Q: The target is phosphopantothenoylcysteine decarboxylase from Striga, and the binder is a nanobody.
Target sequence: MDDVAIQEGERWIVVAACGSDSVRHLRELCEHLRGLGRLGHRPVNVAVVCTKSALQSLNWPPVSARGFKFYTDDELLKSMGPDKLNFPPFFGTLWNQAACLVVAPLSANTMAKVSNGMCDNLLTSFVKSWPCEGELRRPIIFCPDVGEGMWAHPVTQQQVDTLQEWGFVVKPQGSGLMADVEIIARLVGQVMGWND
Starting binder sequence: QVQLVESGGGLVQAGGSLRLSCAASGSTSGILYTGWYRQAPGKQRELVATIYGRSLKAYADSVKGRFTISRDNAKNTVYLQMNSLKPEDTAVYYCRHLLDIDDDLYTYWGQGTQVTVSS

Here is the predicted structure of the unmutated complex.
Amino acid sequence: MDDVAIQEGERWIVVAACGSDSVRHLRELCEHLRGLGRLGHRPVNVAVVCTKSALQSLNWPPVSARGFKFYTDDELLKSMGPDKLNFPPFFGTLWNQAACLVVAPLSANTMAKVSNGMCDNLLTSFVKSWPCEGELRRPIIFCPDVGEGMWAHPVTQQQVDTLQEWGFVVKPQGSGLMADVEIIARLVGQVMGWND
Amino acid sequence: QVQLVESGGGLVQAGGSLRLSCAASGSTSGILYTGWYRQAPGKQRELVATIYGRSLKAYADSVKGRFTISRDNAKNTVYLQMNSLKPEDTAVYYCRHLLDIDDDLYTYWGQGTQVTVSS
Repeated sequence: MDDVAIQEGERWIVVAACGSDSVRHLRELCEHLRGLGRLGHRPVNVAVVCTKSALQSLNWPPVSARGFKFYTDDELLKSMGPDKLNFPPFFGTLWNQAACLVVAPLSANTMAKVSNGMCDNLLTSFVKSWPCEGELRRPIIFCPDVGEGMWAHPVTQQQVDTLQEWGFVVKPQGSGLMADVEIIARLVGQVMGWND
Repeated sequence: QVQLVESGGGLVQAGGSLRLSCAASGSTSGILYTGWYRQAPGKQRELVATIYGRSLKAYADSVKGRFTISRDNAKNTVYLQMNSLKPEDTAVYYCRHLLDIDDDLYTYWGQGTQVTVSS
């Protein structure tokens, strides 16, 4: 059952997951992100959006019973009409009010799409239309998982550079694999100033 | 190693302007985040302006429209232009860099520069 509003004092992170081997670490990532709320007496909650490819690799049970909200591409796409503001009620609230968007893992294909401004699926449309209203802009943090071979390709480095020039936070690992989930959570906490 | 040195603080009358500089000694090729923070006596340190990644700028409501953060990559320096200063802006101002070095995260703080705004 979705609440319609974010409770006072709550902080929400949206995690969007692309299909890659690192999807197996998604639950652990969400647990580390929620752990950011232990200090400072302000809870941190996580909502997850999985692409079709991520779902095929994840086999993850519904997370709402475990303190995470879970959304799929199909679920969100069915709610989109000619007016793209027809999300499920609580996701509509997150769309406007969540503190940040974390894309982890970010696949090579999705990296190419977002760095070229494509809006051909839910995640690419999220990135291009992520609202930045409020006191501070709401950052997007990309965590690539493209593998060593693709990481070495000059186009990949150009795409990372493009995302960084647009002001996105990009945290790769030197091997081209997704950074450790503990490091991703520390990055989010430090970017948001939540590491009291 | 990276060292951050703030400069440009001082005493200024209300309504005046100051430009703070944060010069980095060492490589900042792995920069993920840059922020300006301030701390008034007896208060908690607060974020006032930030650059996410390399170019996305954001501001606290209390300084929006009056402060501008910028970066000169050639000089390895981040600036905070502070206009229309108020006595409430009196604080020690610190710059902070968050860097990715060898796949780990490192946070560097400057030692601070005092800004005092008189009535």
Take every structure and every binding effect here as a model's prediction, not a measurement. The first candidate carries two swaps, Y59K in CDR2 and D104G in CDR3. In the starting design, binder Y59 grazes target E135 and L136, while binder D104 forms a salt bridge with target R186. In predicted binding, is this an improvement or a regression?

A: An improvement, and a large one, so K59 and G104 both go into the new reference. K59 now sits lightly by target G134 and R137, and G104 has no lasting contact. Elsewhere, binder L32 settles against V169 and T50 hydrogen-bonds to R137. The D104 salt bridge seems dispensable, at least alongside Y59K, but the pair can't be split to say which swap helps.

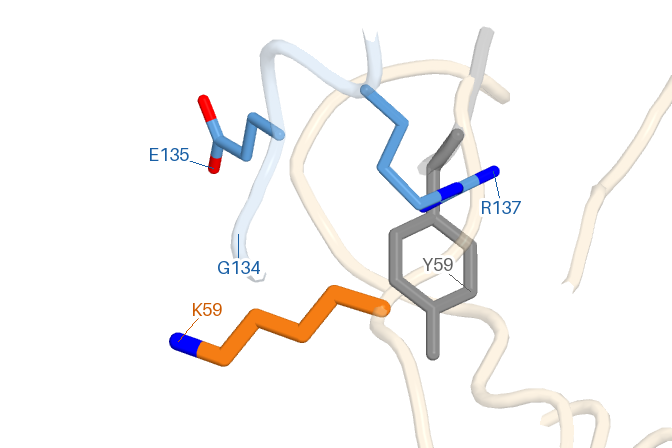
Close-up of Y59K, with the old side chain in gray, the new one in orange and target residues G134, E135 and R137 in blue. Throughout, dashed lines are the polar contacts of just the one model drawn; the text follows the consensus of the predictions, so the two can differ.

Q: Next come S55P in CDR2 and L105F in CDR3. In the reference, the backbone of S55 pairs with the backbone of target Q164, and L105 lies against K171, I183, R186 and L187. Does this candidate retain less predicted affinity than the reference?

A: Yes, it is predicted to retain less, by a clear but not drastic margin, so the reference stands. P55 rests on G167 and the backbone bond to Q164 is gone. F105 keeps I183, R186 and L187, trades K171 for Q190, and so still has plenty to touch. Proline's backbone is poorer at hydrogen bonding, which may account for the lost bond, though L105F could share the blame.

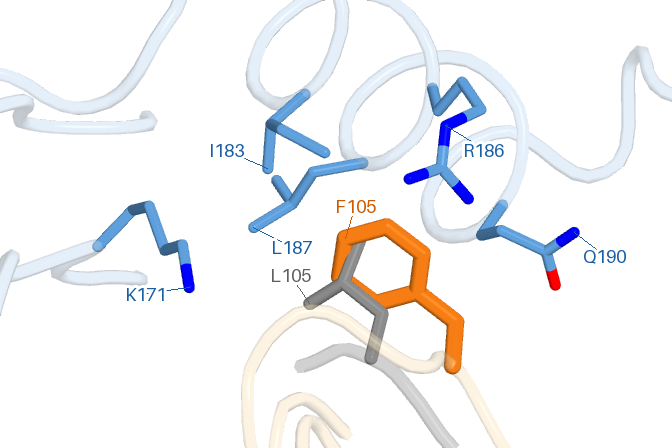
Close-up of L105F beside target residues K171, I183, R186, L187 and Q190.

Q: Now L56R and K59Y, both in CDR2. L56 has no lasting contact with the target, and K59 lightly touches G134 and R137. How does the candidate compare with the reference in predicted affinity?

A: It is expected to fall far short, and the reference is kept. The model finds no placement it can trust, so the new contacts can't be read. One possible reason is that R56 adds positive charge close to a stretch of target that already holds R137 and R138. K59Y also undoes an earlier swap, and the two effects can't be separated.

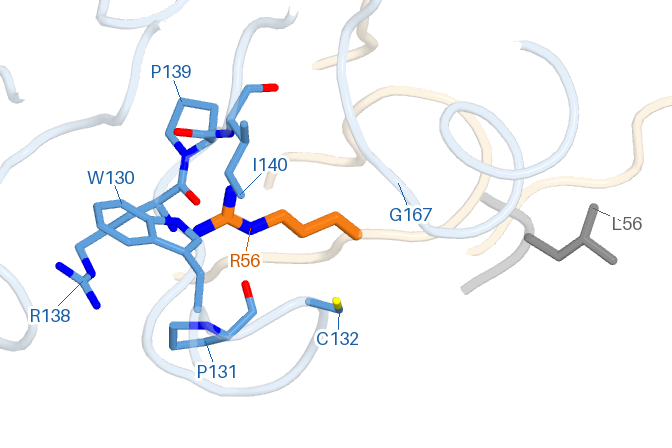
Close-up of L56R with target residues W130, P131, C132, R138, P139, I140 and G167.

Q: Y52G is a single swap in CDR2. Y52 lies across target R137, P139, G167, V169 and V191. What is its effect on predicted binding?

A: Unfavourable: binding is predicted to suffer badly, and Y52 stays. G52 only brushes Q164 and G167. T50 loses its hydrogen bonds to R137, and the backbone of D103 loses its bond to K171. The likely reason is simple: glycine has no side chain to cover the surface that the tyrosine ring covered.

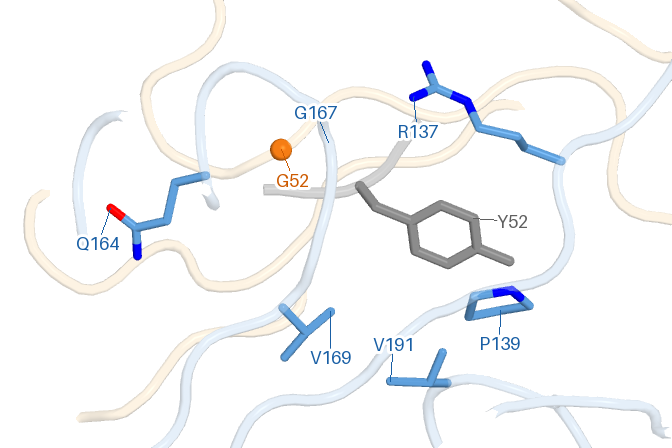
Close-up of Y52G with target residues R137, P139, Q164, G167, V169 and V191.

Q: Two positions along CDR2 is R54, whose backbone pairs with that of Q164 and which also lies against that residue. How does R54Y fare in the predictions?

A: Much worse than the reference, which is unchanged. Y54 still rests on Q164, but its backbone bond there is lost, as are the one from S55 and those from T50 to R137. Arginine's positive charge probably suits this spot, since the target's acidic D161 and E165 are close by, and tyrosine gives that charge up.

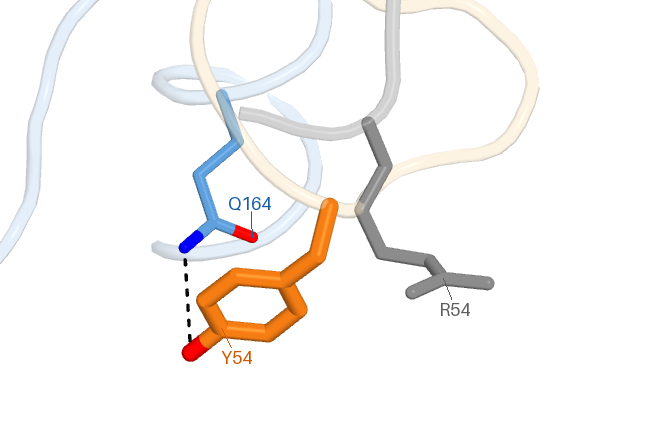
Close-up of R54Y beside target residue Q164.

Q: K57I is also in CDR2, at a residue with no lasting contact with the target. Is it a predicted improvement or a regression?

A: A regression, and a large one by prediction, so K57 is retained. The model reaches no dependable pose. With no contact at this position to lose, the contacts don't explain the drop. Isoleucine does replace a charged side chain with a greasy one, which may be unwelcome here.

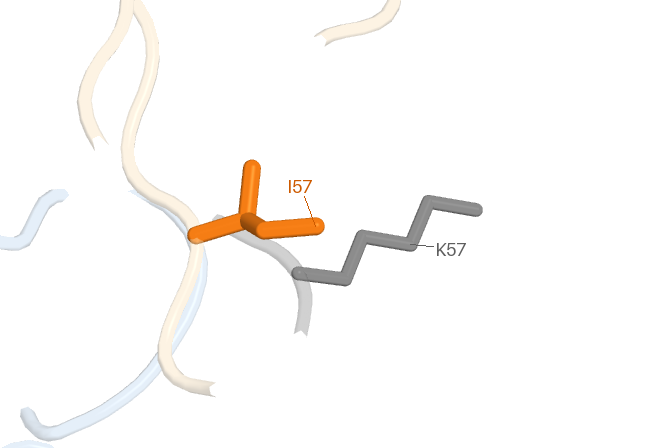
Close-up of K57I, where no target residue is close enough to be drawn.

Q: Back at position 52, the candidate is Y52Q. The tyrosine covers R137, P139, G167, V169 and V191. Does the swap retain less predicted affinity than the reference?

A: Yes, it is predicted to retain far less, and the reference holds. Q52 keeps P139 and V169 but gives up R137, G167 and V191. T50's bonds to R137 go too, and D61 shifts its packing from R137 to G134. Glutamine is polar and has no ring, so it is probably a poor match for a partly greasy patch.

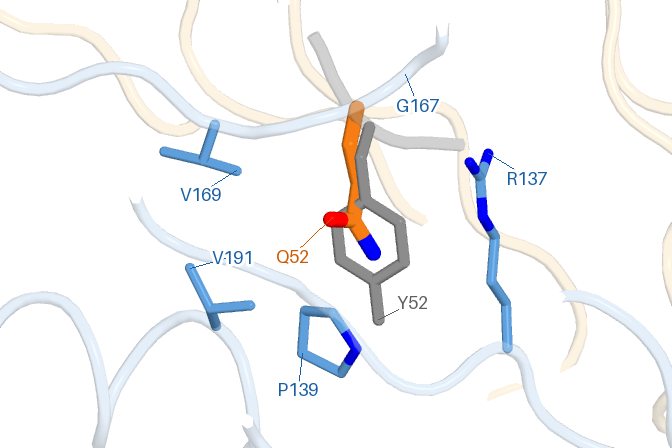
Close-up of Y52Q with target residues R137, P139, G167, V169 and V191.

Q: K57N returns to the CDR2 residue that has no lasting target contact. How does its predicted affinity compare with the reference?

A: It is expected to match the reference closely, and with no gain it isn't carried forward. N57 also has no lasting contact. T50's bonds to R137 and D61's packing there disappear, yet the prediction hardly moves, so those contacts may not be decisive. Asparagine drops the charge but stays polar, which suggests that polarity matters more than charge here.

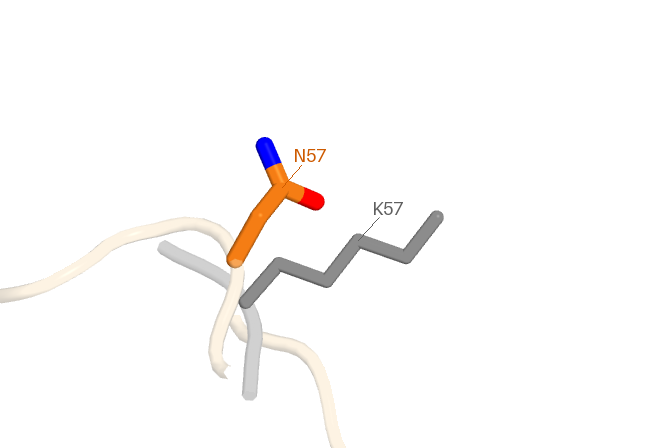
Close-up of K57N, where no target residue is close enough to be drawn.

Q: The next candidate pairs Y52R with R54I in CDR2. Y52 packs against R137, P139, G167, V169 and V191, and R54 holds Q164 through backbone pairing and packing. What is the effect on predicted binding?

A: Unfavourable: a severe loss is predicted, and neither swap is kept. No reliable pose emerges, so there are no new contacts to interpret. The pair puts a positive charge near target R137 and removes one near D161 and E165, and either change could plausibly hurt.

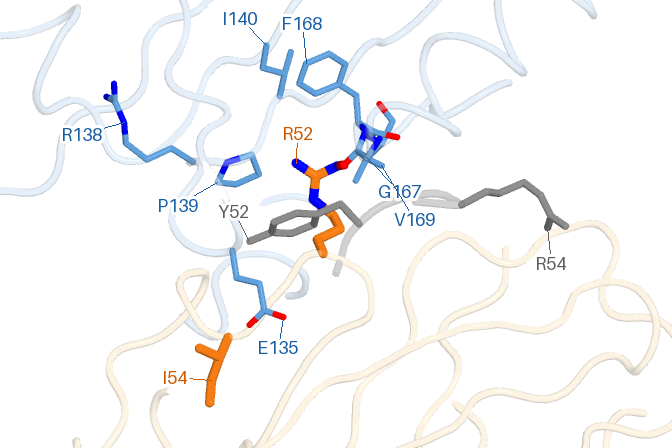
Close-up of Y52R and R54I with target residues E135, R138, P139, I140, G167, F168 and V169.

Q: In CDR3, R96 uses its side chain to hydrogen-bond to the backbone of target Q190, on a helix. How does R96W fare in the predictions?

A: It fares far worse, and R96 remains in the reference. The model can't place the complex with confidence. Tryptophan is bulky and mostly nonpolar, so it probably can't stand in for arginine's polar, charged grip.

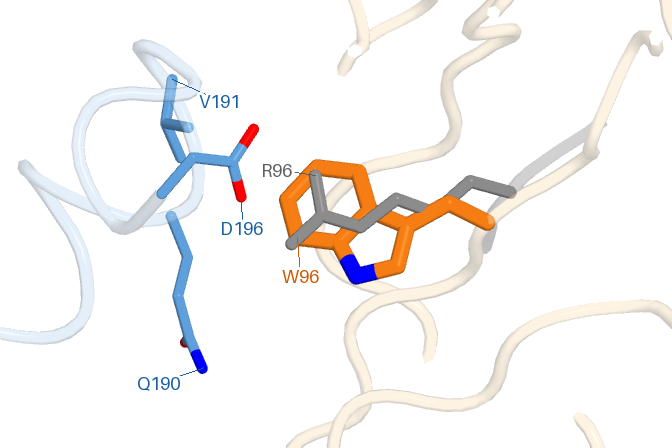
Close-up of R96W with target residues Q190, V191 and D196.

Q: L98, also in CDR3, packs against the same Q190. Is L98S a predicted improvement or a regression?

A: A regression, again a large one in the model, so L98 stays. Once more there is no pose firm enough to read. Serine is smaller and more polar than leucine, and likely leaves too little greasy surface against the helix.

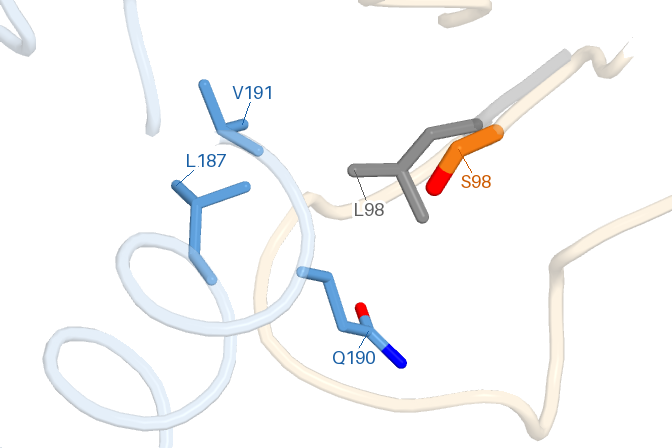
Close-up of L98S with target residues L187, Q190 and V191.

Q: K57P and K59Y come together in CDR2. K57 has no lasting contact, and K59 lightly touches G134 and R137. Does this candidate retain less predicted affinity than the reference?

A: Yes, far less by prediction, and the reference is unchanged. P57 grazes G134, and the backbone of Y59 pairs with that of L136. L47 reaches L136, the side chain of S55 bonds to the backbone of E165, and L56 packs on G167. Against that, T50 loses R137 and Y52 loses V169. The contacts don't really explain so large a drop; proline's stiffness may disturb the loop, but K59Y is there too.

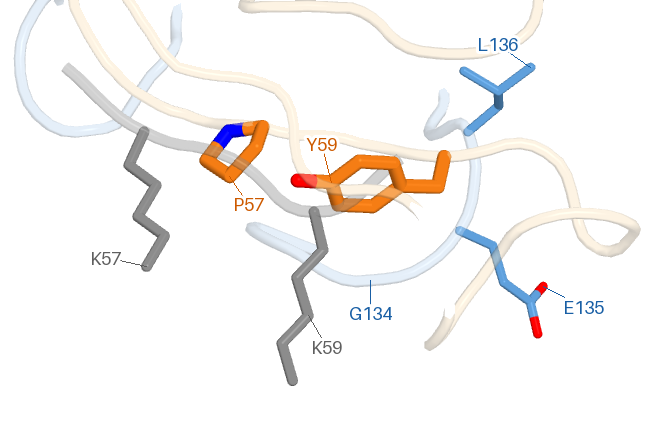
Close-up of K57P and K59Y with target residues G134, E135 and L136.

Q: Y52H puts a different ring in place of the tyrosine that covers R137, P139, G167, V169 and V191. How does it compare in predicted affinity?

A: It is expected to fall short of the reference, plainly but not drastically, so Y52 is kept. H52 holds P139 and V169 only. R96 gains packing on Q190, while T50's bonds and D61's packing at R137 are lost. Histidine is aromatic but smaller and more polar, which may be why it is a partial substitute.

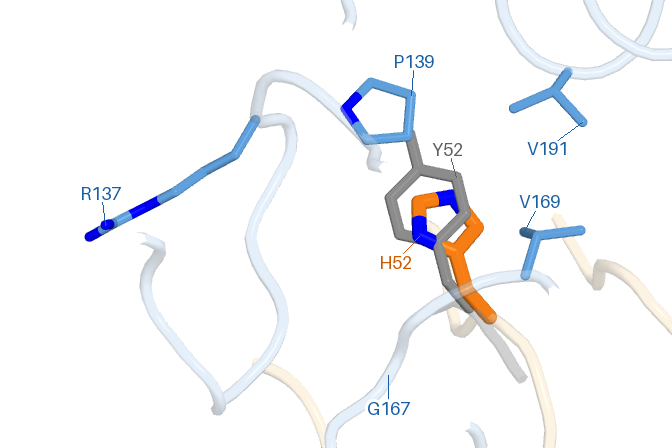
Close-up of Y52H with target residues R137, P139, G167, V169 and V191.

Q: A58G trims a CDR2 residue that just touches target R137. What is its effect on predicted binding?

A: Favourable: binding is predicted to improve clearly, and G58 joins K59 and G104 in the new reference. G58 itself has no lasting contact. The backbone of G65 gains a hydrogen bond to E135, while T50's bonds and D61's packing at R137 are lost. That balance doesn't fully explain the gain; glycine's small size and flexibility may let the loop settle better.

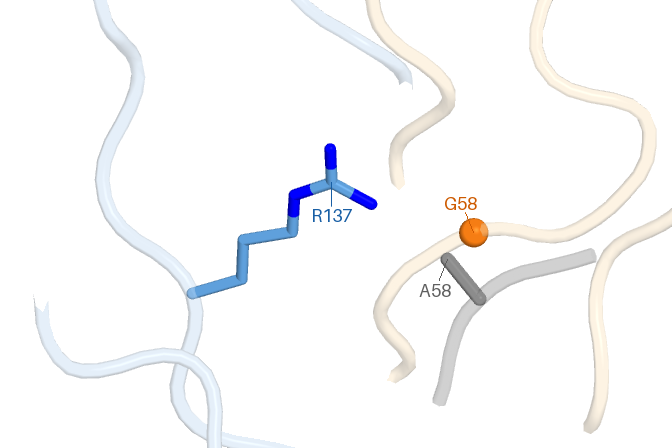
Close-up of A58G beside target residue R137.

Q: Against this new reference, S55K in CDR2 is joined by R96Y in CDR3. S55 pairs backbone to backbone with Q164, and the side chain of R96 bonds to the backbone of Q190. How does the candidate fare in the predictions?

A: Much worse, and both swaps are dropped. K55 makes a salt bridge with E133, bonds to the backbone of C132 and packs on G167, but the pairing with Q164 is gone. Y96 merely skims Q190. R54 gains packing on D161, and G65 loses its bond to E135. New charge pairing at 55 apparently doesn't make up for what is lost, though the two swaps can't be told apart.

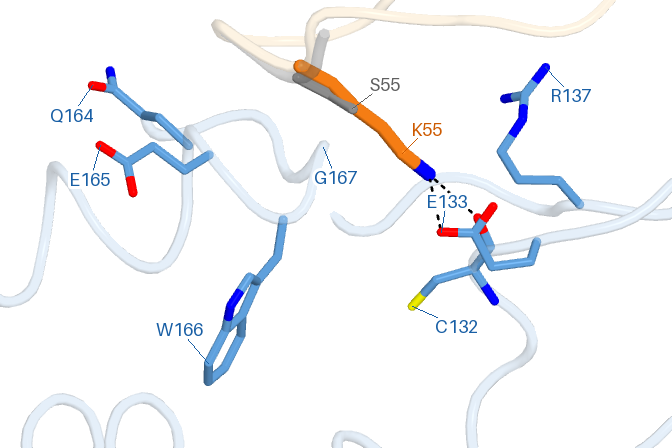
Close-up of S55K with target residues C132, E133, R137, Q164, E165, W166 and G167.

Q: Y52M and G53I are neighbours in CDR2. In the current reference Y52 packs on P139, V169 and V191, and G53 lightly touches Q164, F168 and V169. Is the pair a predicted improvement or a regression?

A: A regression, and a steep one by prediction, so Y52 and G53 stay. No trustworthy pose results. Methionine is greasy but has no ring, and isoleucine adds bulk where glycine already sits close to the target; either could be at fault.

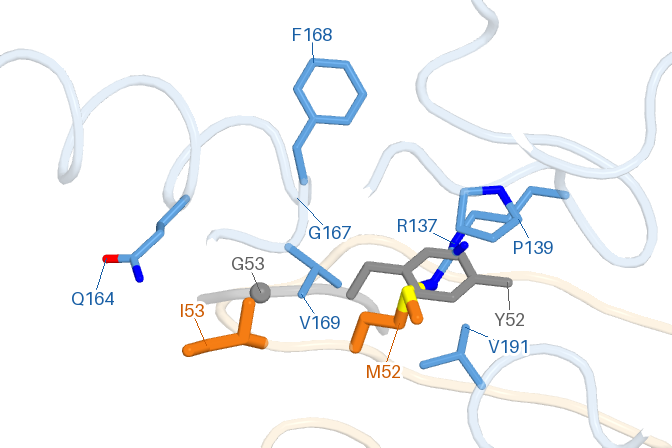
Close-up of Y52M and G53I with target residues R137, P139, Q164, G167, F168, V169 and V191.

Q: R54Y now appears with D103G from CDR3. R54 has a salt bridge with D161, and both hydrogen bonds and packing with Q164. D103 packs on Q173 and bonds through its side chain to the backbone of G174. Does the candidate retain less predicted affinity?

A: Yes, it is predicted to retain far less, and the reference stands. Y54 keeps only its packing on Q164, and G103 skims K171 and I183, while L32 picks up L187. Tyrosine can't replace arginine's salt bridge, which fits the poor showing of R54Y alone. What D103G adds to the loss is unknown.

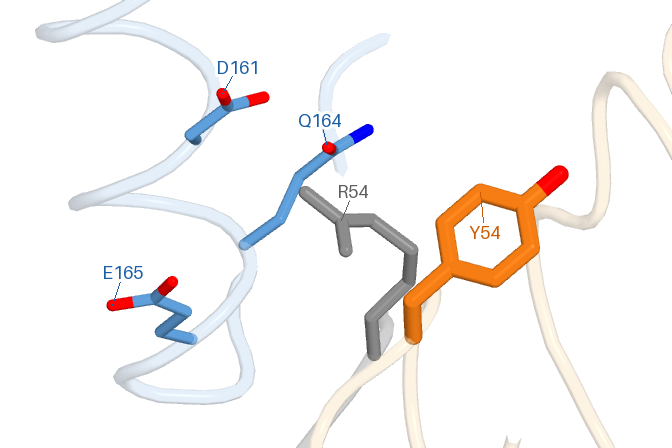
Close-up of R54Y with target residues D161, Q164 and E165.

Q: Which design is the overall best, then?

A: The one carrying Y59K, D104G and A58G, predicted to bind far better than the start.
Final binder sequence: QVQLVESGGGLVQAGGSLRLSCAASGSTSGILYTGWYRQAPGKQRELVATIYGRSLKGKADSVKGRFTISRDNAKNTVYLQMNSLKPEDTAVYYCRHLLDIDDGLYTYWGQGTQVTVSS

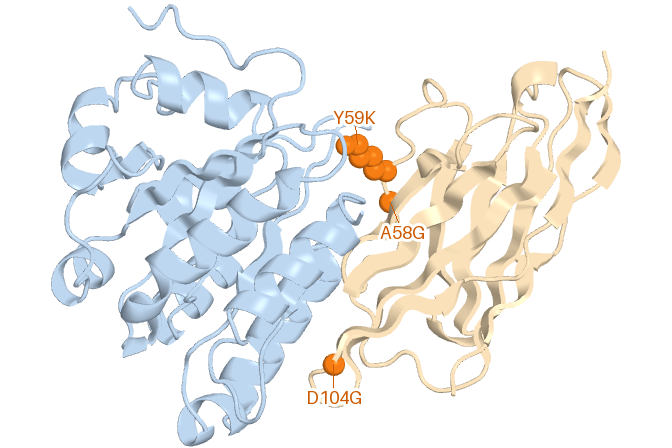
The whole final complex, with the target in pale blue, the binder in pale orange and the side chains that differ from the start as orange spheres.

Q: What does this target want from a binder?

A: The predictions favor a large aromatic at 52, set against target P139, V169 and V191. Tyrosine beats every replacement tried; histidine alone loses less than glycine or glutamine, and arginine and methionine fail in company with other swaps. Position 54 wants arginine, facing D161 and Q164, and tyrosine fails there both alone and in a pair.

In CDR3, the helix around Q190 favors arginine at 96 and a greasy leucine at 98. L105 packs well on I183, R186 and L187, but its only replacement was tested alongside S55P. D100 pairs with K171 and D103 bonds to G174; the first was never varied and the second only in a pair, so keeping both is the cautious choice.

Around the rest of CDR2, small or polar residues do best. Serine at 55 keeps its backbone pairing with Q164, which both replacements lose, though each came with another swap. Position 57 accepts lysine or asparagine but not isoleucine, and glycine is favored at 58. Lysine at 59 looks better than tyrosine, and glycine at 104 is well tolerated, but neither has been tested alone.

What to avoid is losing the ring at 52 or the charge at 54, and putting grease at 57. Nor should new contacts be taken as proof of a gain: several candidates pick some up and are still predicted to bind worse.